Sequence changes in a minibinder against a Rhodococcus replication protein

The target was the replication protein from an unclassified Rhodococcus.

Target sequence: MQRTTAQLIAHIPALKTVRHVGHICDVLDQAGIDTARWTGRDIARELTTDTQARDWVWPTQLTRPTAFLRWRLTQIDWSQLSPTERARENDRTRLAEQAARRLEAHERDSHVADAHTRAQIMRQLREQFSARTPA

Starting binder sequence: SDKSLLKEAKEKISALAEEATIEALAEAISILEKIEEEVERLVKKGEISKEIAKDLEQAKKDIEELKASGASKGRKAQALAYSAYILKDMLN

The two are predicted to dock like this:
Amino acid sequence: MQRTTAQLIAHIPALKTVRHVGHICDVLDQAGIDTARWTGRDIARELTTDTQARDWVWPTQLTRPTAFLRWRLTQIDWSQLSPTERARENDRTRLAEQAARRLEAHERDSHVADAHTRAQIMRQLREQFSARTPA
Amino acid sequence: SDKSLLKEAKEKISALAEEATIEALAEAISILEKIEEEVERLVKKGEISKEIAKDLEQAKKDIEELKASGASKGRKAQALAYSAYILKDMLN
Repeated sequence: MQRTTAQLIAHIPALKTVRHVGHICDVLDQAGIDTARWTGRDIARELTTDTQARDWVWPTQLTRPTAFLRWRLTQIDWSQLSPTERARENDRTRLAEQAARRLEAHERDSHVADAHTRAQIMRQLREQFSARTPA
Repeated sequence: SDKSLLKEAKEKISALAEEATIEALAEAISILEKIEEEVERLVKKGEISKEIAKDLEQAKKDIEELKASGASKGRKAQALAYSAYILKDMLN
């Protein structure tokens, strides 16, 4: 919890004025955020993404930053995949797609090589027959 | 009840946050001014903390600044929504 909170404060300037880090820890706990899944960086990224999606602005000066944070946390579904979890899922999908493309390219290259080889053999035979045809 | 004025203010400002116009900011300021005496009374009775009351006063000041500066719709909407949230917190 405290490491998560320290990371969150580092990534959200408005929280730098917080005097009691324990209050932020309490707010994260009350929001039901699984800190085994959600790093402080990921929480900050999700808060930023949600703020931008609403065309809102995170204020830089807040009298009670923990109260503002509590409000914003209530507006996000913390059971969703974290940004880190989404990136891992995207990487898994991308690697699977790359593997499929490599297989398709290998099959295509095999067909091209076969066709190239056949065409070259036919050229050689035509040249050979042309050279052997006496005027 | 002791907090019926705050509940009405919260509902009105919540609706204004959806509109988020300069006129919505002006109306929210008027609403917040009309409830100032009741908020002060509830603070003296110990039903609202001084800190939450200070948050509401700061939120009103922010709305006034946004109205004067011609802020974006998003900034206006957020300020109104936060004011409504502070009022909701006062009702609990």

All complexes were modeled and all binding outcomes were predicted from them, so nothing here was measured.

The first mutant, Q78N, probably impaired binding severely. In the starting design, Q78 on binder helix 4 lay against target W56 and W71 and formed a hydrogen bond with the backbone of target V57. Asparagine keeps the amide but is one methylene shorter, and the mutant could not be placed reliably on the target. This suggested that the amide needed the reach of glutamine. The starting design remained the parent sequence.

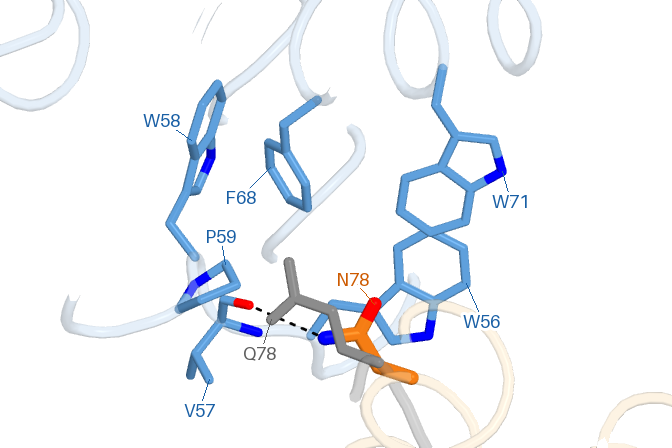
Binder change Q78N, with the old side chain in gray, the new one in orange, and target residues including W56, V57 and W71 in blue. Only one of the repeated predictions is pictured each time, with dashes for its possible hydrogen bonds; some don't hold up in repeat predictions, and the text doesn't count them.

According to the structural model, D55T in binder helix 3 decreased binding. The aspartate had formed a salt bridge with target R64, whereas threonine stayed against that arginine with a neutral hydrogen bond. Binder E51 took up a salt bridge to R64 and binder Q58 met target T63, but Q78 lost its backbone hydrogen bond. The new contacts apparently did not repay the losses, and the change was dropped.

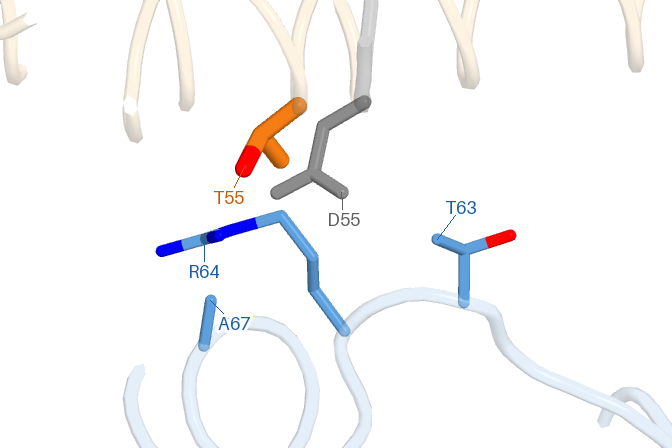
Binder change D55T beside target T63, R64 and A67.

With G74Q and A81I together, the binder was predicted to bind less readily. Binder G74 had only grazed the target loop at D55 and W56, and the glutamine mutant gained a backbone hydrogen bond to W56. Isoleucine at 81 touched target W56 and W71, as alanine had. The contacts did not explain the decline, although added bulk at either helix 4 site may have contributed. Neither change was kept.

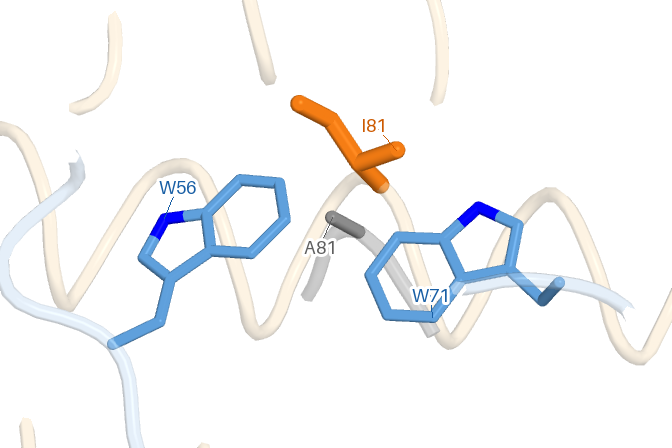
Binder change A81I with target W56 and W71.

The expected effect of Y82F with Y85R on affinity was strongly detrimental. In the parent sequence, Y82 rested against target F68 and W71, and Y85 also met W71. The mutant, which gave no dependable complex, lacked the hydroxyl at 82 and carried a positive charge near target R64 and R70. Either difference could have been responsible, and the pair was discarded.

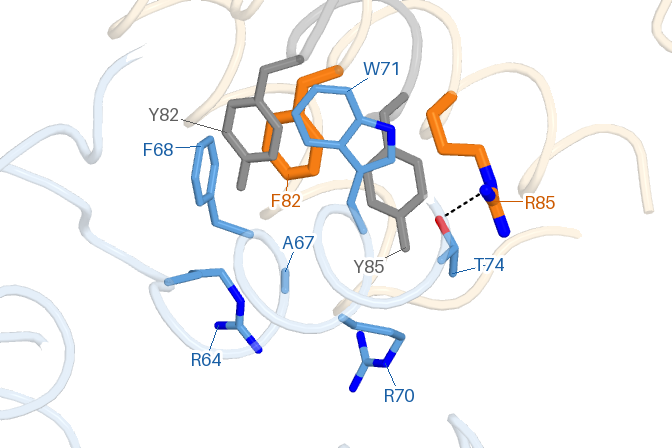
Binder changes Y82F and Y85R near target R64, F68, R70 and W71.

G74I probably weakened binding greatly and was not retained. Glycine had sat at the edge of the target loop containing D55 and W56, and with isoleucine no binding arrangement could be assigned with confidence. A bulky side chain that branches next to the backbone may have kept helix 4 from approaching this loop.

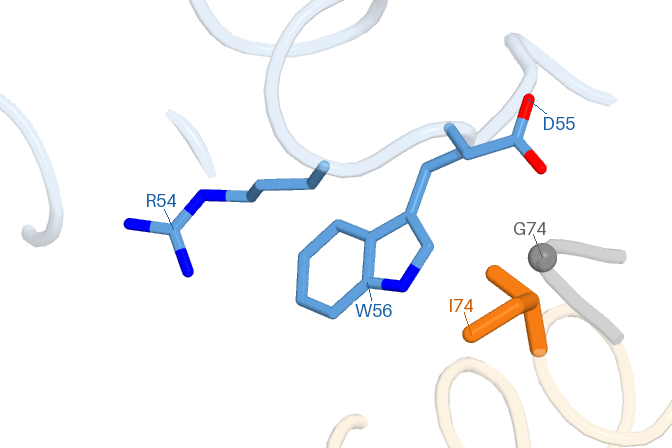
Binder change G74I beside target R54, D55 and W56.

In the structural model, Q78D sharply decreased binding, and the parent sequence stood. The binder's position on the target became uncertain. Like asparagine, aspartate is probably too short to reproduce glutamine's contacts with target W56, W71 and the V57 backbone. It also brings a charge that is costly to shield from water between aromatic rings.

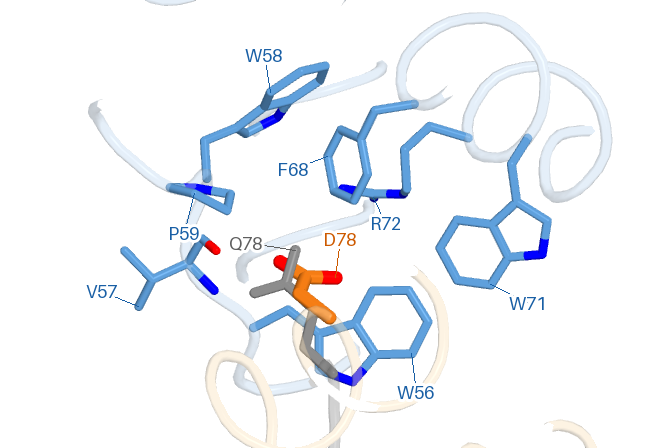
Binder change Q78D among target W56, V57, F68 and W71.

Carrying R75Y and Q78D, the binder was predicted to bind far less readily, and no reliable complex emerged. Binder R75, on helix 4, had leaned on target V57, whose backbone bonded to Q78. Because Q78D alone had already caused a large predicted loss, this mutant revealed little about tyrosine at 75. Both changes were set aside.

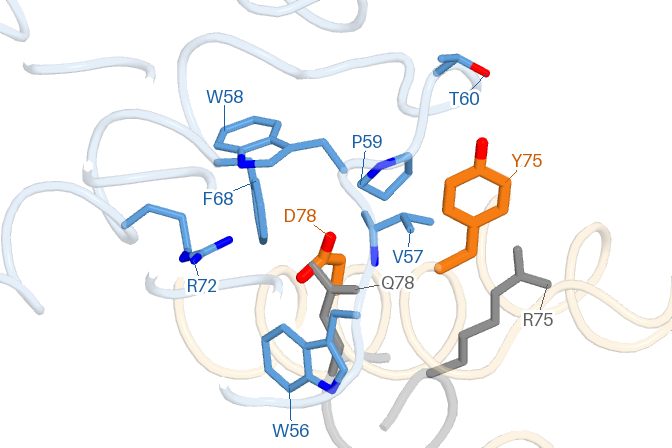
Binder changes R75Y and Q78D near target W56, V57, W58 and P59.

The predicted effect of R75W with Y85W on affinity was detrimental. W75 kept the contact with target V57 and extended to P59, while W85 kept target W71 and extended to T74. On helix 3, binder D55 gained a salt bridge to target R70 but no longer packed against R64, and binder Q58 met target T63 and R64. Broader aromatic coverage thus did not ensure a better fit, and the pair was not adopted.

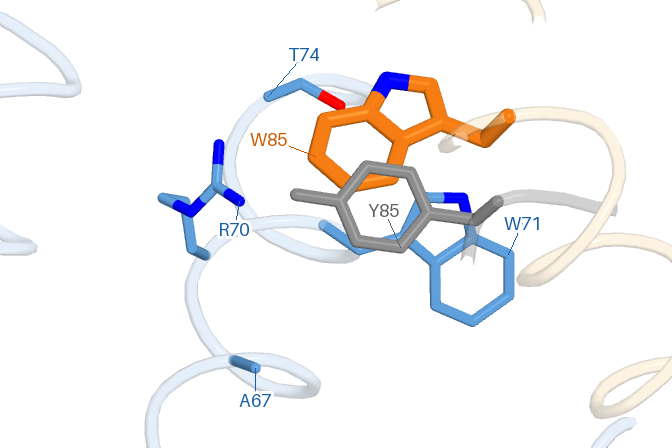
Binder change Y85W with target A67, R70, W71 and T74.

K54A combined with D55A probably impaired binding, leaving the parent sequence in place. Binder K54 had made no persistent contact, whereas binder D55 had paired with target R64. Both alanines merely brushed that arginine. Loss of the salt bridge was the likelier cause, in agreement with D55T, although the two changes were not separated.

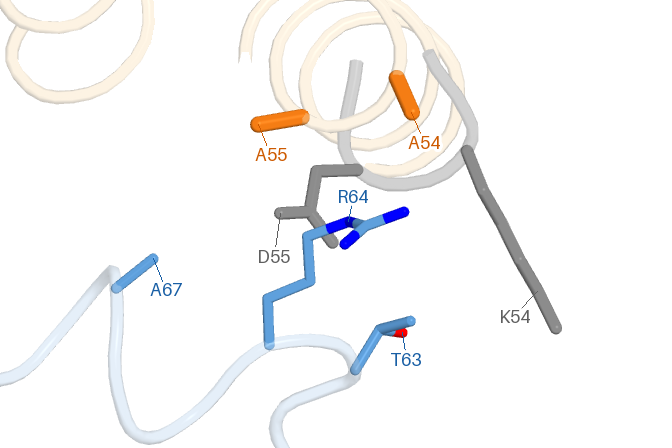
Binder changes K54A and D55A beside target T63, R64 and A67.

According to the model, Y82L greatly decreased binding, and it was rejected. Tyrosine had lain against F68 and W71 on a target helix, and the leucine mutant had no well-defined placement. Leucine is hydrophobic but lacks both the flat ring and the hydroxyl, so hydrophobicity alone appeared insufficient at this aromatic patch.

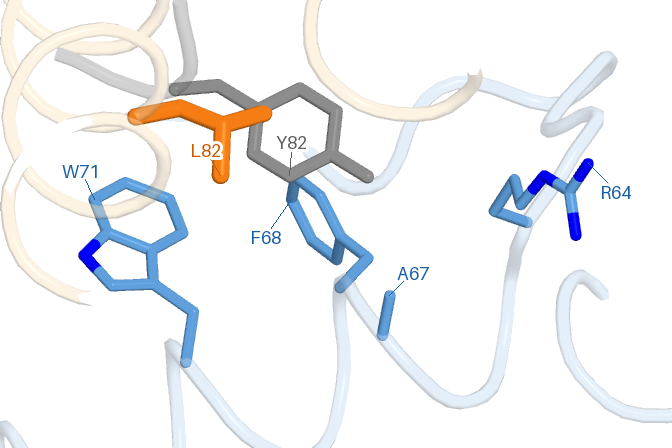
Binder change Y82L facing target R64, A67, F68 and W71.

With D89E, near the end of helix 4, the binder was predicted to bind more readily. Neither aspartate nor the longer glutamate held a stable contact with the target in these complexes. Elsewhere, binder E51 gained a salt bridge to target R64, binder Q58 settled against target T63 and R64, and Q78 lost its hydrogen bond to V57. Similar shifts had accompanied D55T, so they did not account for the gain. This mutant became the parent sequence.

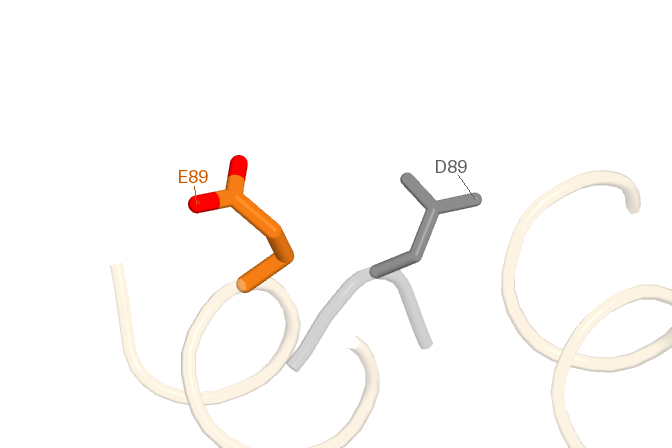
Binder change D89E, with no target residue near enough to be drawn.

The expected effect of Y85D with L91A on affinity was beneficial, and both joined D89E in the parent sequence. Aspartate at 85 still touched target W71, while position 91 had no lasting contact before or after. Along helix 3, E51 exchanged its salt bridge for packing against target R64, I52 also met R64, K54 met target T63, and Q58 lost its contacts. In this complex, binder E89 formed salt bridges with target R64 and R70, and the Q78 hydrogen bond was present again. A smaller, acidic residue at 85 may have suited the arginine-bearing surface, but its contribution could not be separated from that of L91A.

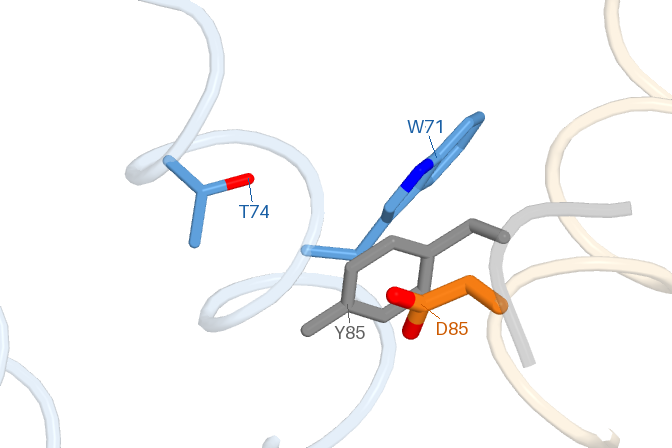
Binder change Y85D beside target W71 and T74.

E89V probably impaired binding severely relative to the new parent sequence and was not kept. Valine could not replace glutamate's salt bridges to target R64 and R70, and it made no consistent contact of its own. The binder shifted, losing the packing of E51, I52 and K54, while E51 paired with target R64, Q58 met T63 and Q78 met F68. The carboxylate at 89 therefore appeared to help hold the binder's orientation.

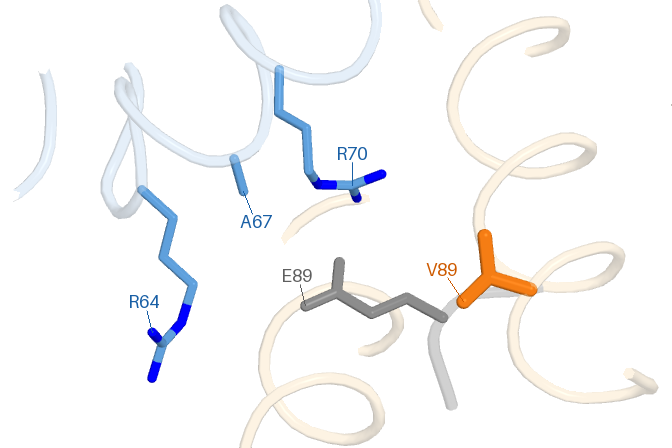
Binder change E89V with target R64, A67 and R70.

The structural model indicated that G74A left binding essentially unaffected, so glycine was retained. Alanine preserved the backbone hydrogen bond that G74 now made to target W56 and added a contact with target D55, while binder A81 lost touch with W56. Taken with the earlier isoleucine mutant, this suggested room for a methyl group but not for a large branched side chain.

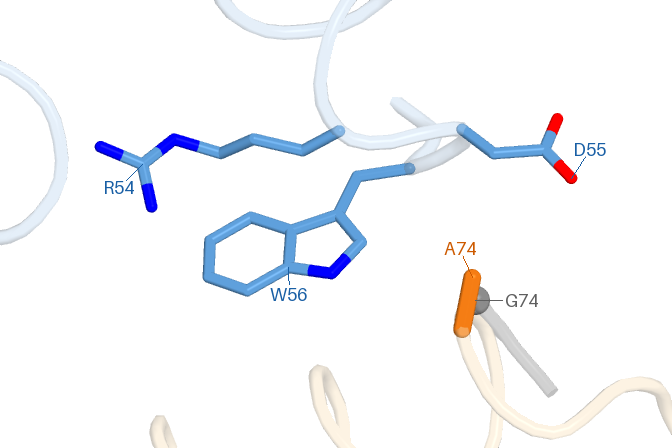
Binder change G74A next to target R54, D55 and W56.

Bearing S72N and R75H, the binder was predicted to bind much less readily. S72, in a binder loop, had lightly touched target D55, and R75 had rested on target V57. The mutant yielded no trustworthy complex and was discarded. Histidine may have lacked the reach and charge of arginine beside this loop, or asparagine may have crowded it, but neither change was tested alone.

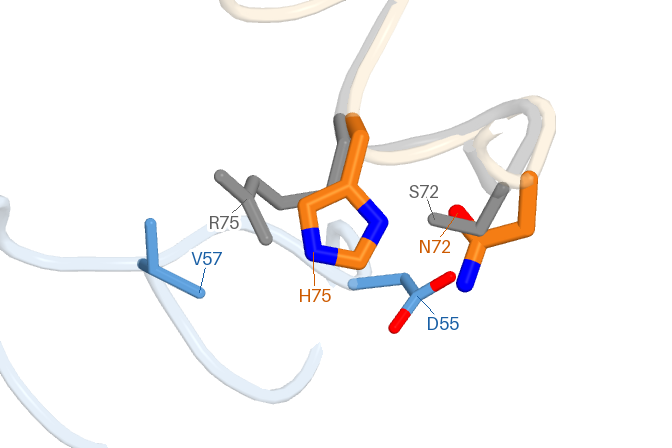
Binder changes S72N and R75H, overlaid on the parent's pose, with target D55 and V57.

No appreciable effect on affinity was expected from I52V, and the parent sequence was unchanged. Valine on helix 3 lay against target R64 just as isoleucine had. The extra carbon of isoleucine thus seemed dispensable for this contact.

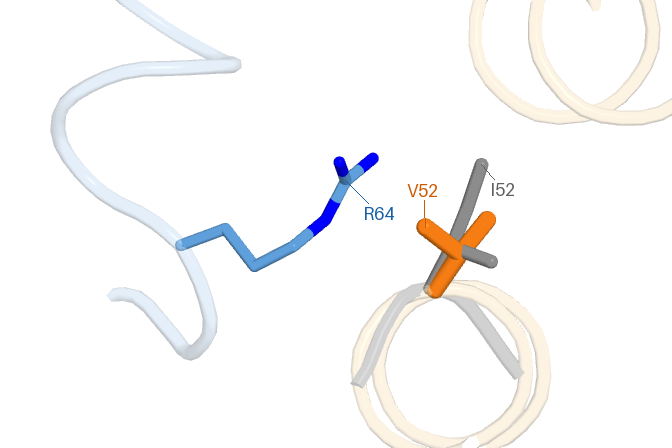
Binder change I52V beside target R64.

E51Q probably made little difference to binding and was not carried forward. Glutamine kept the packing against target R64 and added a hydrogen bond to the backbone of target T63. Binder E51 had no salt bridge in this parent sequence, which may explain why its charge could be removed.

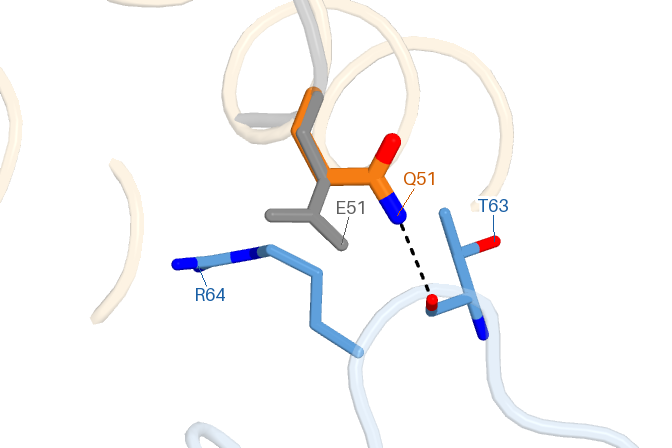
Binder change E51Q with target T63 and R64.

According to the structural model, R75W with Q78E decreased binding drastically, and neither was kept. Binder R75 had contacted target V57, while Q78 had nestled among W56, V57 and W71 and bonded to the V57 backbone. The mutant's placement was unresolved. Glutamate matches glutamine in length but is charged and lacks its hydrogen bond donor. Since an earlier mutant containing R75W had still formed a defined complex, Q78E was the more plausible cause, though it was not isolated.

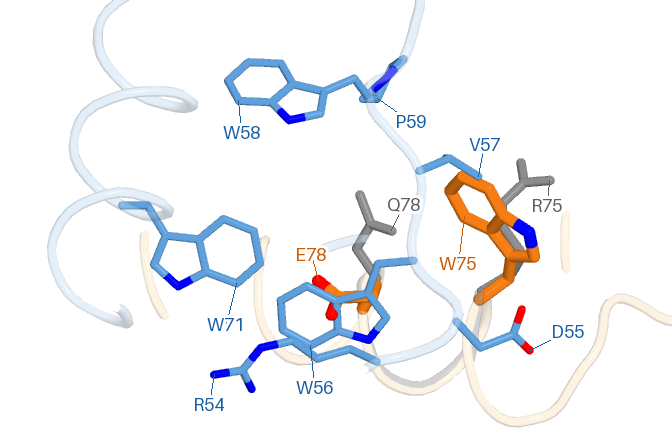
Binder changes R75W and Q78E, overlaid on the parent's pose, near target W56, V57, P59 and W71.

The best design overall carried Y85D, D89E and L91A. It was predicted to bind far better than the starting design, and its interface was modeled with confidence.

Final binder sequence: SDKSLLKEAKEKISALAEEATIEALAEAISILEKIEEEVERLVKKGEISKEIAKDLEQAKKDIEELKASGASKGRKAQALAYSADILKEMAN

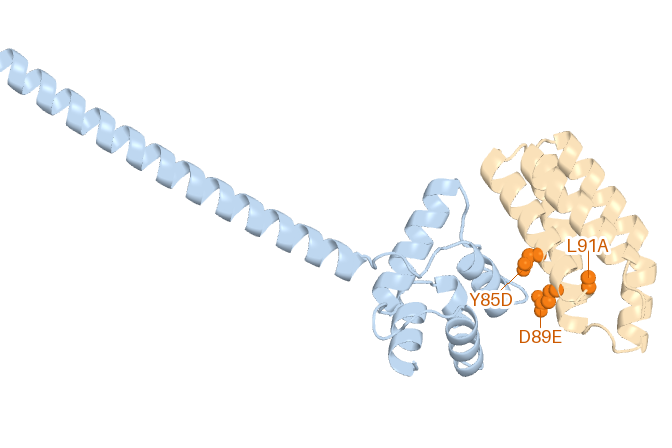
The whole final complex, with the target in pale blue, the binder in pale orange, and the side chains that differ from the start as orange spheres.

Overall, the predictions favored a binder whose helix 4 covered target W56, F68 and W71 and the loop residue V57. They preferred glutamine at 78, a neutral amide long enough to reach the V57 backbone, and tyrosine at 82 against the aromatic rings. Glycine or alanine suited position 74. Arginine at 75 and alanine at 81 were best left in place, although they were changed only in pairs.

Around this core, the predictions favored acidic binder residues facing the target's arginines, with D55 paired to R64 and E89 to R64 and R70. Aspartate at 85 was favored together with alanine at 91, and the helix 3 contacts at 51 and 52 tolerated conservative changes. The changes to avoid were a shorter or acidic side chain at 78, leucine at 82, branched bulk at 74, and removal of the negative charge at binder position 55 or 89.